Biochemist: The target is a bacterial lipoyl-binding domain-containing protein: MGRVALEGAALSLRAPMPGLVLRVLVAEGEQVHPGRPLVVIEAMKMENELRAAGAGLVRRVLVAPGDAVEKGALLVELGPGAR

The starting antibody Fv, numbered sequentially along each chain (H: for heavy, L: for light), is: VH: QVQLVQSGAEVKKPGSSVKVSCKASGGSLTYYNVGWVRQAPGQGLEWVGSVFLITGTANYARKFQGRVTITADKSSNIAYMELTSLRFEDTAVYYCARIGGFNPYTGEVTARHALDVWGQGTTVTVSS VL: QSALTQPPSASGSPGQSVTISCTGTYNDIGYNDYVSWYQQHAGKVPKLMIFEVSKRPSGVPDRFSGSKSGNTASLTVSGLQAEDEADYYCSSRVGSTTIYVFGGGTKLTVL

The predicted pose of the binder on its target:
């Protein structure tokens, strides 16, 4: 429970490739677990569901539907969870 | 190169509705949000809302929630804004504008997170 | 009532520099870097001058520059020319939304 919260800050979601944000599936203040879908991007004419790699608290959501992102762009900032 | 052309001026009575169109030429709006901004006589710019053409998802400024509907027809490359229950203070020029971004299919880069292409404006006058 | 605060007017002589401020909340300006500035001559449509705090679109001269510190964004117009006389509006995207807010506008006079 508590140890997972410290990992959240290191596991912020960044775009693995350039794409167009279609949907955002999480909001600021939500607690997420590993595998939770966070953002859907369209890349190479395919929808790519980008998931949390670890647990954490959503501190900021830096993207919205219609945003174009480049590889490495910060999409969702995760921090230590509050419980 | 993209141009946005809006429908013509309108005179409306209080309590009625208006629907303004915004047609793009010289490029597709499909991969973009289209925003709507109004400006009352002698006043500043005021955000109304936007629509993302791929999903049809719209968002509205709180002031207009419940009175505005923003839609799009991506096959015709047209966005619409409808404002209902018109009041005298709704008298304004209504602009559509493209929110710039990055087209991942063409590699085109435009001014991100900003209104980079504007329509000519549509004057809506609410008068008895 | 605008969400972002700008001075209502500013002025300078040709060749001088003028800075226009734009202040909001953390959620309005500090949350992200999606601040933009628009120039509007009397009777004309607005024109984008600055996006993403400090970037210039193609065709905008480099005497227009932008910056941000905390919850305040700034537009600096250096080497003032008569054609710079216009209204200037800041705008920012609010938080994680697609909602934008505008400043009340600044009338720039070139003396």
């Amino acid at each position: 429970m508590g140890r997972v919260a410290l990992e959240g800050a290191a596991l912020s979601l960044r775009a693995p490739m350039p794409g167009l944000v279609l949907r955002v599936l999480v909001a600021e203040g939500e607690q997420v677990h590993p595998g939770r879908p966070l953002v859907v991007i369209e890349a190479m004419k395919m929808e790519n569901e980008l998931r949390a790699a670890g647990a954490g608290l959503v501190r900021r959501v830096l993207v919205a539907p219609g945003d174009a992102v480049e590889k490495g762009a910060l999409l969702v900032e995760l921090g230590p969870g509050a419980r | 190169q993209v141009q946005l052309v809006q429908s013509g001026a309108e005179v409306k009575k209080p309590g009625s509705s208006v629907k303004v169109s915004c047609k793009a030429s010289g490029g597709s709006l499909t991969y973009y949000n289209v925003g709507w901004v109004r400006q009352a006589p002698g006043q500043g710019l005021e955000w109304v809302g936007s629509v993302f053409l791929i999903t049809g998802t719209a968002n509205y400024a709180r002031k207009f929630q419940g009175r505005v509907t923003i839609t799009a027809d991506k096959s015709s490359n047209i966005a619409y804004m409808e404002l209902t229950s018109l009041r005298f203070e709704d008298t304004a020029v209504y602009y559509c504008a493209r929110i710039g971004g990055f087209n991942p299919y063409t590699g085109e880069v435009t001014a991100r997170h900003a209104l980079d292409v504007w329509g000519q404006g549509t004057t809506v006058t609410v008068s008895s | 009532q605008s969400a972002l605060t700008q001075p209502p007017s500013a002025s300078g002589s040709p060749g001088q520099s003028v800075t226009i401020s734009c202040t909001g909340t953390y959620n309005d300006i500090g949350y992200n870097d999606y601040v933009s500035w628009y120039q509007q001559h009397a009777g004309k449509v607005p024109k984008l001058m600055i996006f993403e705090v400090s970037k210039r679109p193609s065709g905008v001269p480099d005497r227009f520059s932008g910056s941000k510190s905390g919850n305040t964004a700034s537009l600096t117009v250096s080497g003032l020319q008569a054609e710079d006389e216009a209204d200037y509006y800041c705008s920012s995207r609010v938080g994680s939304t697609t909602i934008y807010v505008f400043g009340g506008g600044t009338k720039l006079t070139v003396l």

Structural biologist: All structures and binding effects here are computed estimates, untested by experiment.

Biochemist: Is the H:Y31F mutant predicted to bind more weakly than the starting design, or more strongly?

Structural biologist: Probably neither; they are predicted to be roughly equal. Either ring in CDR-H1 rests against target L20, so the hydroxyl seems dispensable. We keep tyrosine.

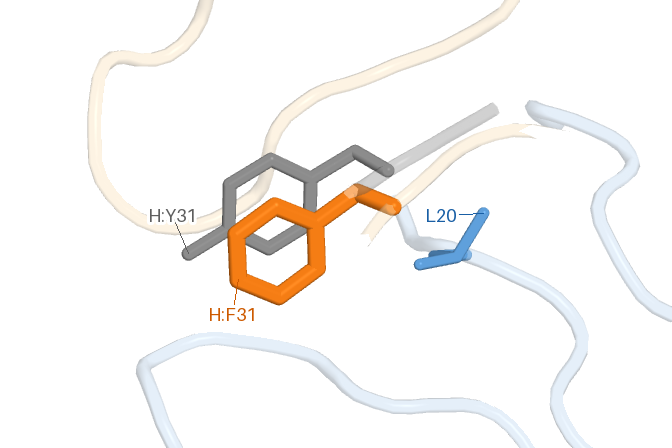
H:Y31F beside target L20, with the old side chain gray, the new one orange and target residues blue. Throughout, dashed lines are the polar contacts of just the one model drawn; the description keeps to bonds found in a majority of the models.

Biochemist: If we introduce L:Y31R, should we expect improvement?

Structural biologist: Yes, improvement is expected. The CDR-L1 tyrosine lies against target R60 and hydrogen-bonds through its own backbone to it. Arginine gives that up, keeps a hydrogen bond to the target V61 backbone and forms a salt bridge with target E28. That charge pairing plausibly outweighs the losses, which include H:R112's bridge to target E70. This becomes the working design.

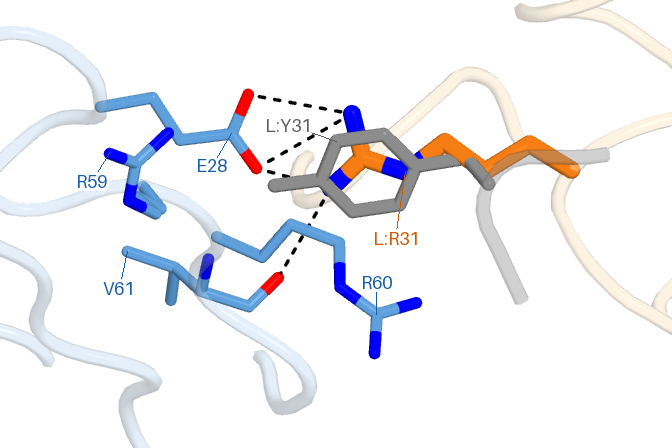
L:Y31R with target E28, R59, R60 and V61.

Biochemist: Does H:P104E together with L:R31Y reduce the computed affinity?

Structural biologist: Yes, it is predicted to. In CDR-H3, proline covers target L20, whereas glutamate contacts target A43 and hydrogen-bonds to the M44 backbone. The restored tyrosine regains its target R60 contacts but offers E28 only a hydrogen bond. Losing either the hydrophobic contact or the salt bridge could be responsible, and we keep neither substitution.

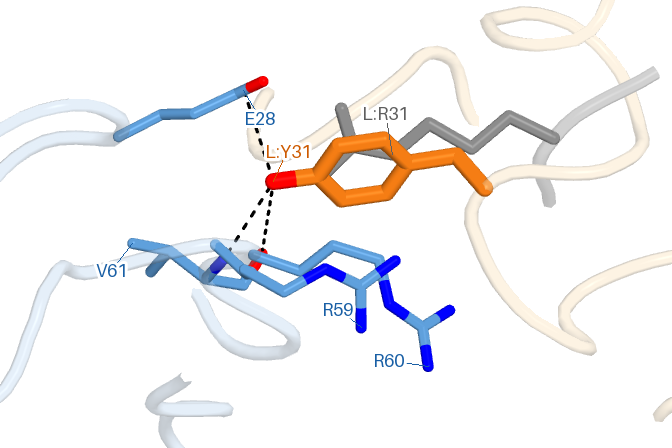
L:R31Y with target E28, R59, R60 and V61.

Biochemist: Suppose we introduce H:N33Q and H:F52Y. What happens to predicted binding?

Structural biologist: It probably weakens greatly. H:N33 hydrogen-bonds to the target P65 backbone, while the longer glutamine only grazes target D67. In CDR-H2, H:F52 spans target L20, L22, P65 and G66; tyrosine keeps just the last two, and H:I54 also leaves L22. This region seems to need a close fit, though the two effects cannot be separated.

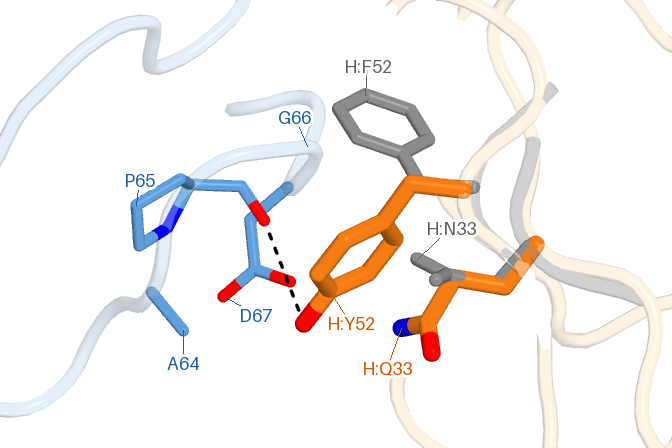
H:F52Y and H:N33Q near target A64, P65, G66 and D67, with the old binder overlaid on the new pose.

Biochemist: Is H:F102Y expected to bind more weakly or more strongly than the working design?

Structural biologist: About equally, most likely. Both rings in CDR-H3 sit against target A68. Tyrosine also reaches target G19, with no apparent benefit, so phenylalanine stays.

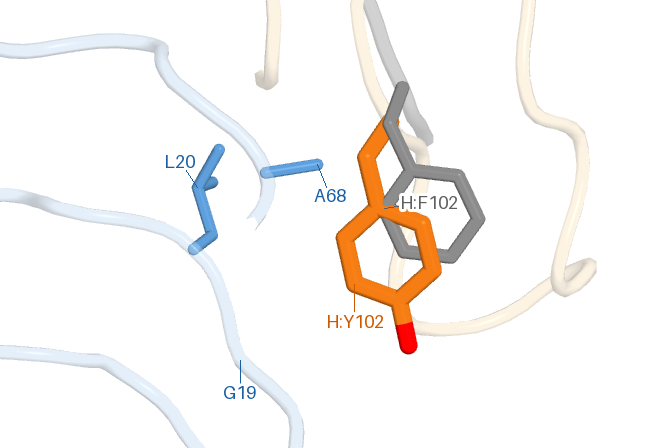
H:F102Y with target G19, L20 and A68.

Biochemist: Should we expect L:R93M to improve binding?

Structural biologist: No, expect no meaningful change. The CDR-L3 arginine forms a salt bridge with target D67, and methionine finds no lasting contact. However, H:R112 takes over the bridge and L:S96 gains a hydrogen bond to the target V61 backbone, which may compensate. We retain L:R93.

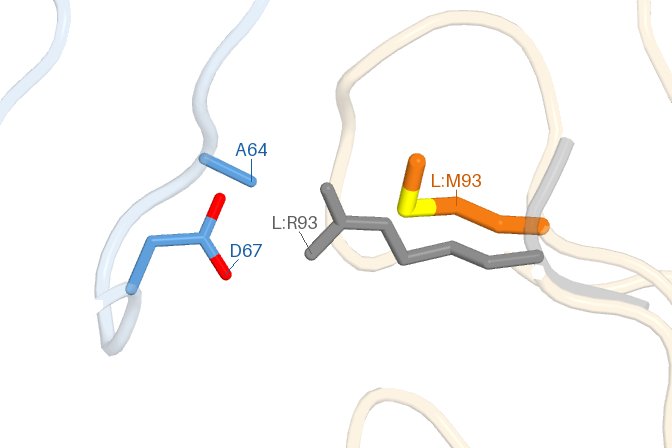
L:R93M with target A64 and D67.

Biochemist: Does H:N33Y reduce the modeled affinity?

Structural biologist: Yes, sharply, by prediction. Asparagine supplies the hydrogen bond to the target P65 backbone, and with tyrosine the model cannot place the binder reliably. A large ring may not fit where the short amide does, but that is an inference.

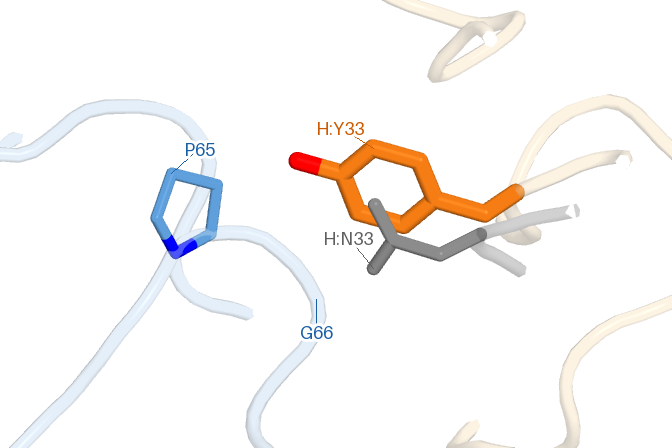
H:N33Y with target P65 and G66.

Biochemist: Suppose we combine H:F52S with L:T97F. What happens?

Structural biologist: Binding is expected to weaken. Serine merely brushes target G66, where phenylalanine covers a broad nonpolar patch. H:I54 shifts from target L22 to L20 and G66, and H:N33 loses its hydrogen bond. In CDR-L3, L:T97 skims target A64, and its replacement makes no consistent contact. I suspect the missing H:F52 ring, but neither substitution is isolated, and neither is kept.

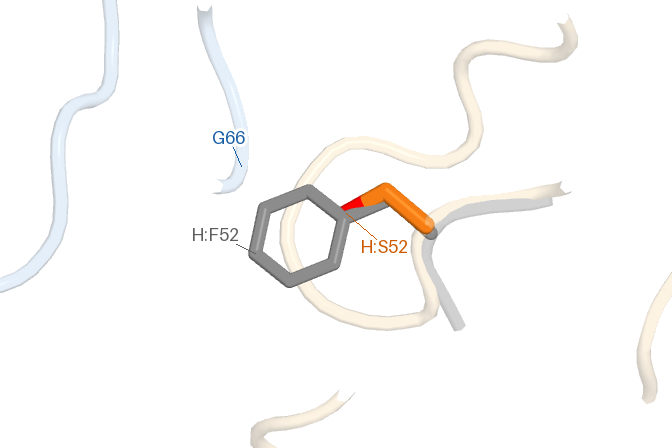
H:F52S near target G66, with the old binder overlaid on the new pose.

Biochemist: Would H:G56D make predicted binding weaker or stronger?

Structural biologist: Probably neither. At this CDR-H2 position, neither glycine nor aspartate holds a contact with the target, so the new charge seems to have no partner. Glycine stays.

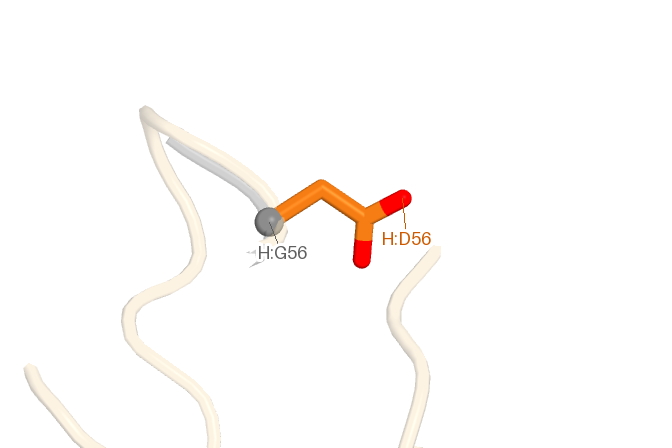
H:G56D, with no target residue close enough to draw.

Biochemist: If we introduce H:T55I and L:T98L, should we expect improvement?

Structural biologist: No, expect a decline. In CDR-H2, threonine touches target L22, while isoleucine lies against R23 instead. In CDR-L3, leucine turns a glancing approach to target A64 and P65 into real packing. Leaving L22 might be the cost, but the contacts don't settle it. Both threonines stay.

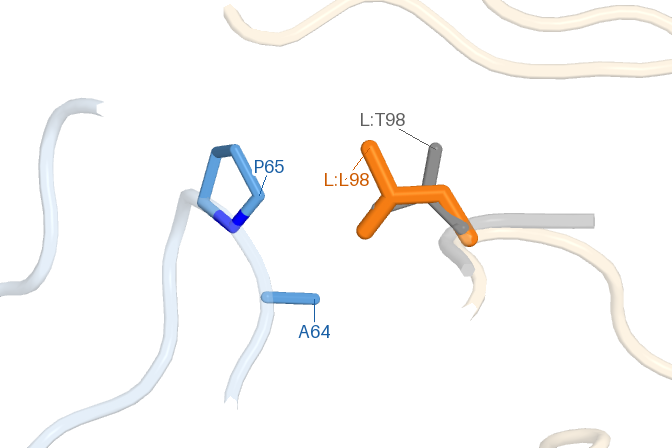
L:T98L with target A64 and P65.

Biochemist: Does H:T55I paired with L:R31Y reduce the computed affinity?

Structural biologist: Yes, the prediction is lower. Isoleucine hardly reaches target L22, and H:I54 loses that contact too. Tyrosine returns to target R60 but gives up the E28 salt bridge. H:R112 regains its bridge to target E70, apparently without making up for these losses, so the working design stands.

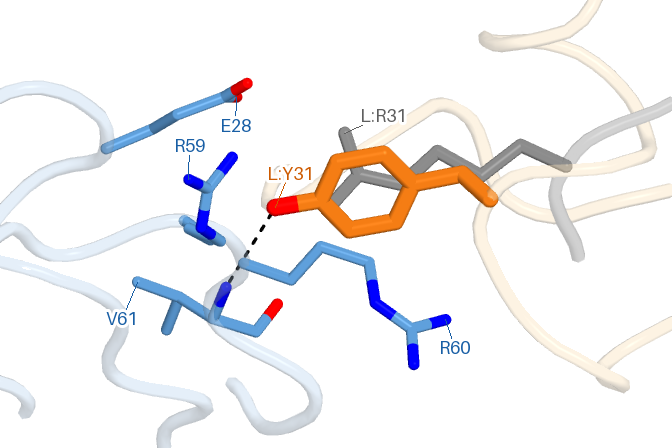
L:R31Y with target E28, R59, R60 and V61.

Biochemist: Suppose we introduce L:S96L. What happens to modeled binding?

Structural biologist: It probably weakens a great deal. This small CDR-L3 serine nestles against target V61, and leucine leaves the model without a dependable binding arrangement. Crowding is a plausible reason, although no contacts can confirm it.

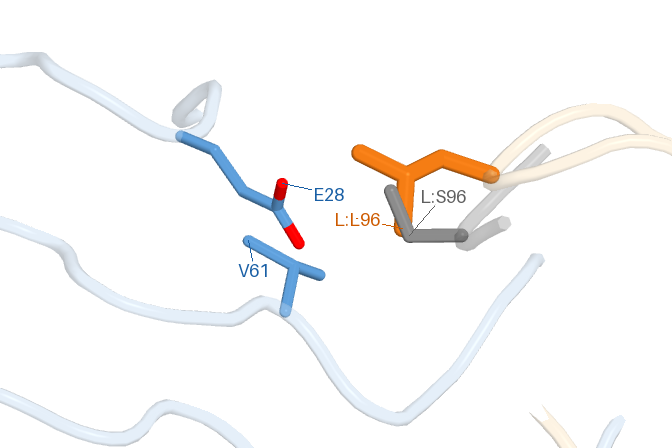
L:S96L with target E28 and V61.

Biochemist: Is a mutant with H:I54H and H:T55V predicted to bind more weakly or more strongly?

Structural biologist: More strongly, most likely. Both original residues touch target L22. Histidine now hydrogen-bonds to target E42, while valine, shaped like threonine but nonpolar, stays on L22. The pair seems to give the acid a polar partner and the leucine a hydrophobic one. Neither earns the credit alone, and both enter the working design.

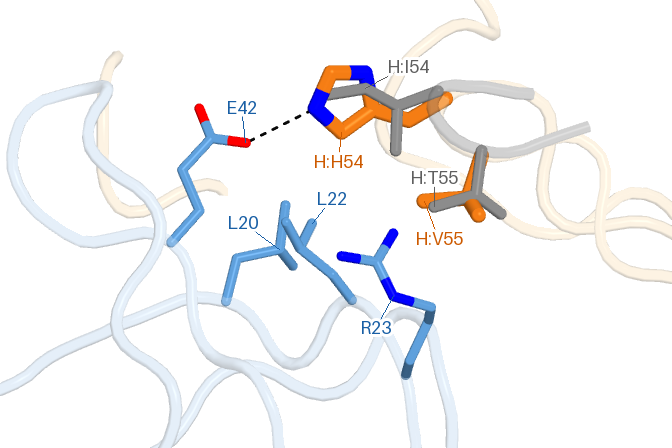
H:I54H and H:T55V with target L20, L22, R23 and E42.

Biochemist: If we add H:F102R, should we expect improvement?

Structural biologist: Yes, a gain is expected. Arginine preserves the packing on target A68 and adds a salt bridge to E70, while H:P104 regains contact with target L20. Since tyrosine makes little difference here, the positive charge is the likely advantage. We carry it forward.

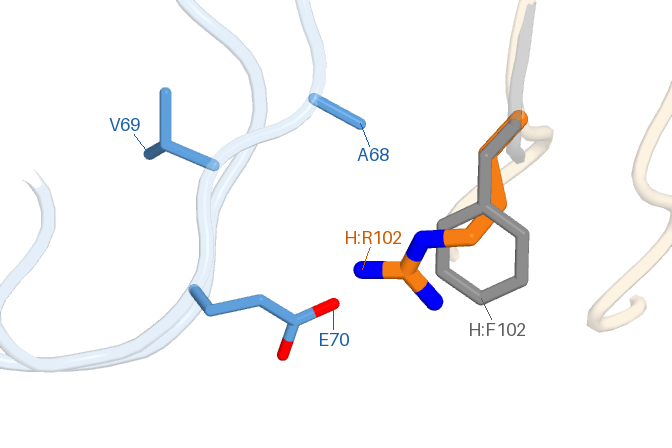
H:F102R with target A68, V69 and E70.

Biochemist: Does L:R31Y on its own reduce the predicted affinity?

Structural biologist: Yes, the model says it does. In this background both residues lie against target R60 and hydrogen-bond to the V61 backbone. The difference is at target E28, where a salt bridge becomes a hydrogen bond. That single change supports the value of the charge, and arginine stays.

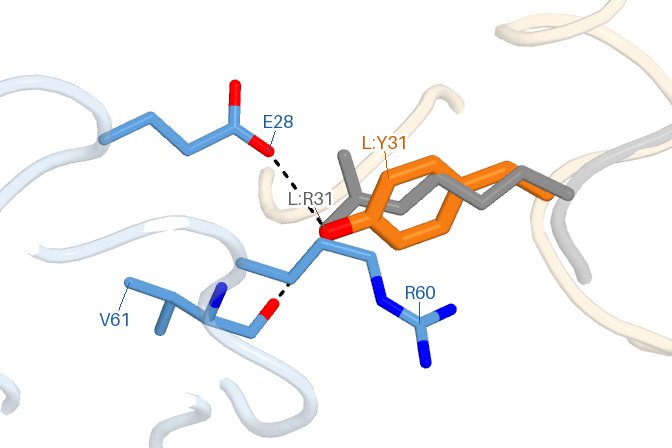
L:R31Y with target E28, R60 and V61.

Biochemist: Suppose we introduce L:T98Y. What happens?

Structural biologist: Binding is predicted to weaken. Threonine only skirts target A64 and P65, whereas tyrosine presses on A64 and hydrogen-bonds to D67. Those added contacts don't explain the decline. The mutant containing leucine here also fares worse, so bulk may be unwelcome. We keep threonine.

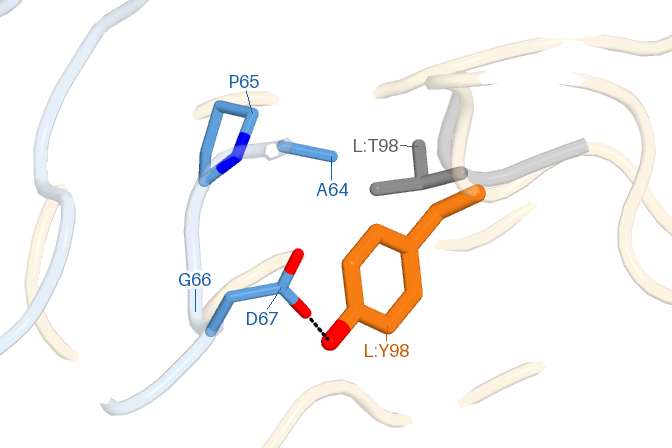
L:T98Y with target A64, P65, G66 and D67.

Biochemist: Which design is best overall?

Structural biologist: The one carrying L:Y31R, H:I54H, H:T55V and H:F102R, which has a confidently modeled interface and is predicted to bind far better than the start: VH: QVQLVQSGAEVKKPGSSVKVSCKASGGSLTYYNVGWVRQAPGQGLEWVGSVFLHVGTANYARKFQGRVTITADKSSNIAYMELTSLRFEDTAVYYCARIGGRNPYTGEVTARHALDVWGQGTTVTVSS VL: QSALTQPPSASGSPGQSVTISCTGTYNDIGRNDYVSWYQQHAGKVPKLMIFEVSKRPSGVPDRFSGSKSGNTASLTVSGLQAEDEADYYCSSRVGSTTIYVFGGGTKLTVL

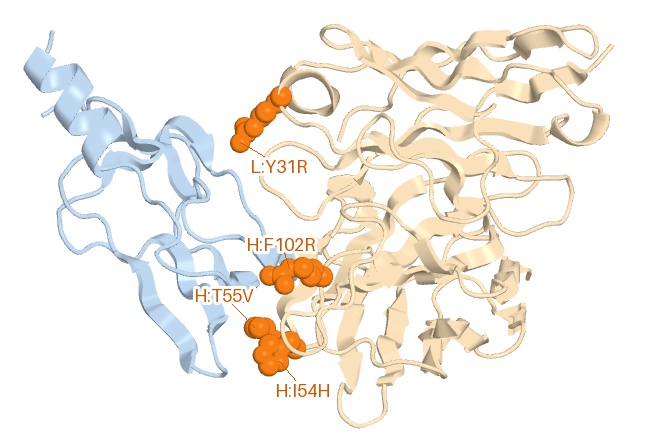
The final complex, with the target pale blue, the binder pale orange and side chains that differ from the start as orange spheres.

Biochemist: What does this target want from a binder?

Structural biologist: The predictions favor a covered hydrophobic patch with partners for the surrounding acids. H:F52 spans target L20, L22, P65 and G66, supported by an aromatic ring at H:31 and by H:P104 on L20, and by compact H:V55 on L22. Arginines at L:31 and H:102 pair with target E28 and E70, while H:H54 and H:Y105 hydrogen-bond to target E42. L:R93 pairs with target D67, though it appears replaceable when another arginine steps in.

They also favor small residues close to the target: H:N33 at the P65 backbone, L:S96 against V61 and L:T98 near A64. Avoid bulk at those positions and tyrosine at L:31. Replacing H:F52 or H:P104, or putting isoleucine at H:55, also looks unfavorable, though that evidence comes only from paired substitutions.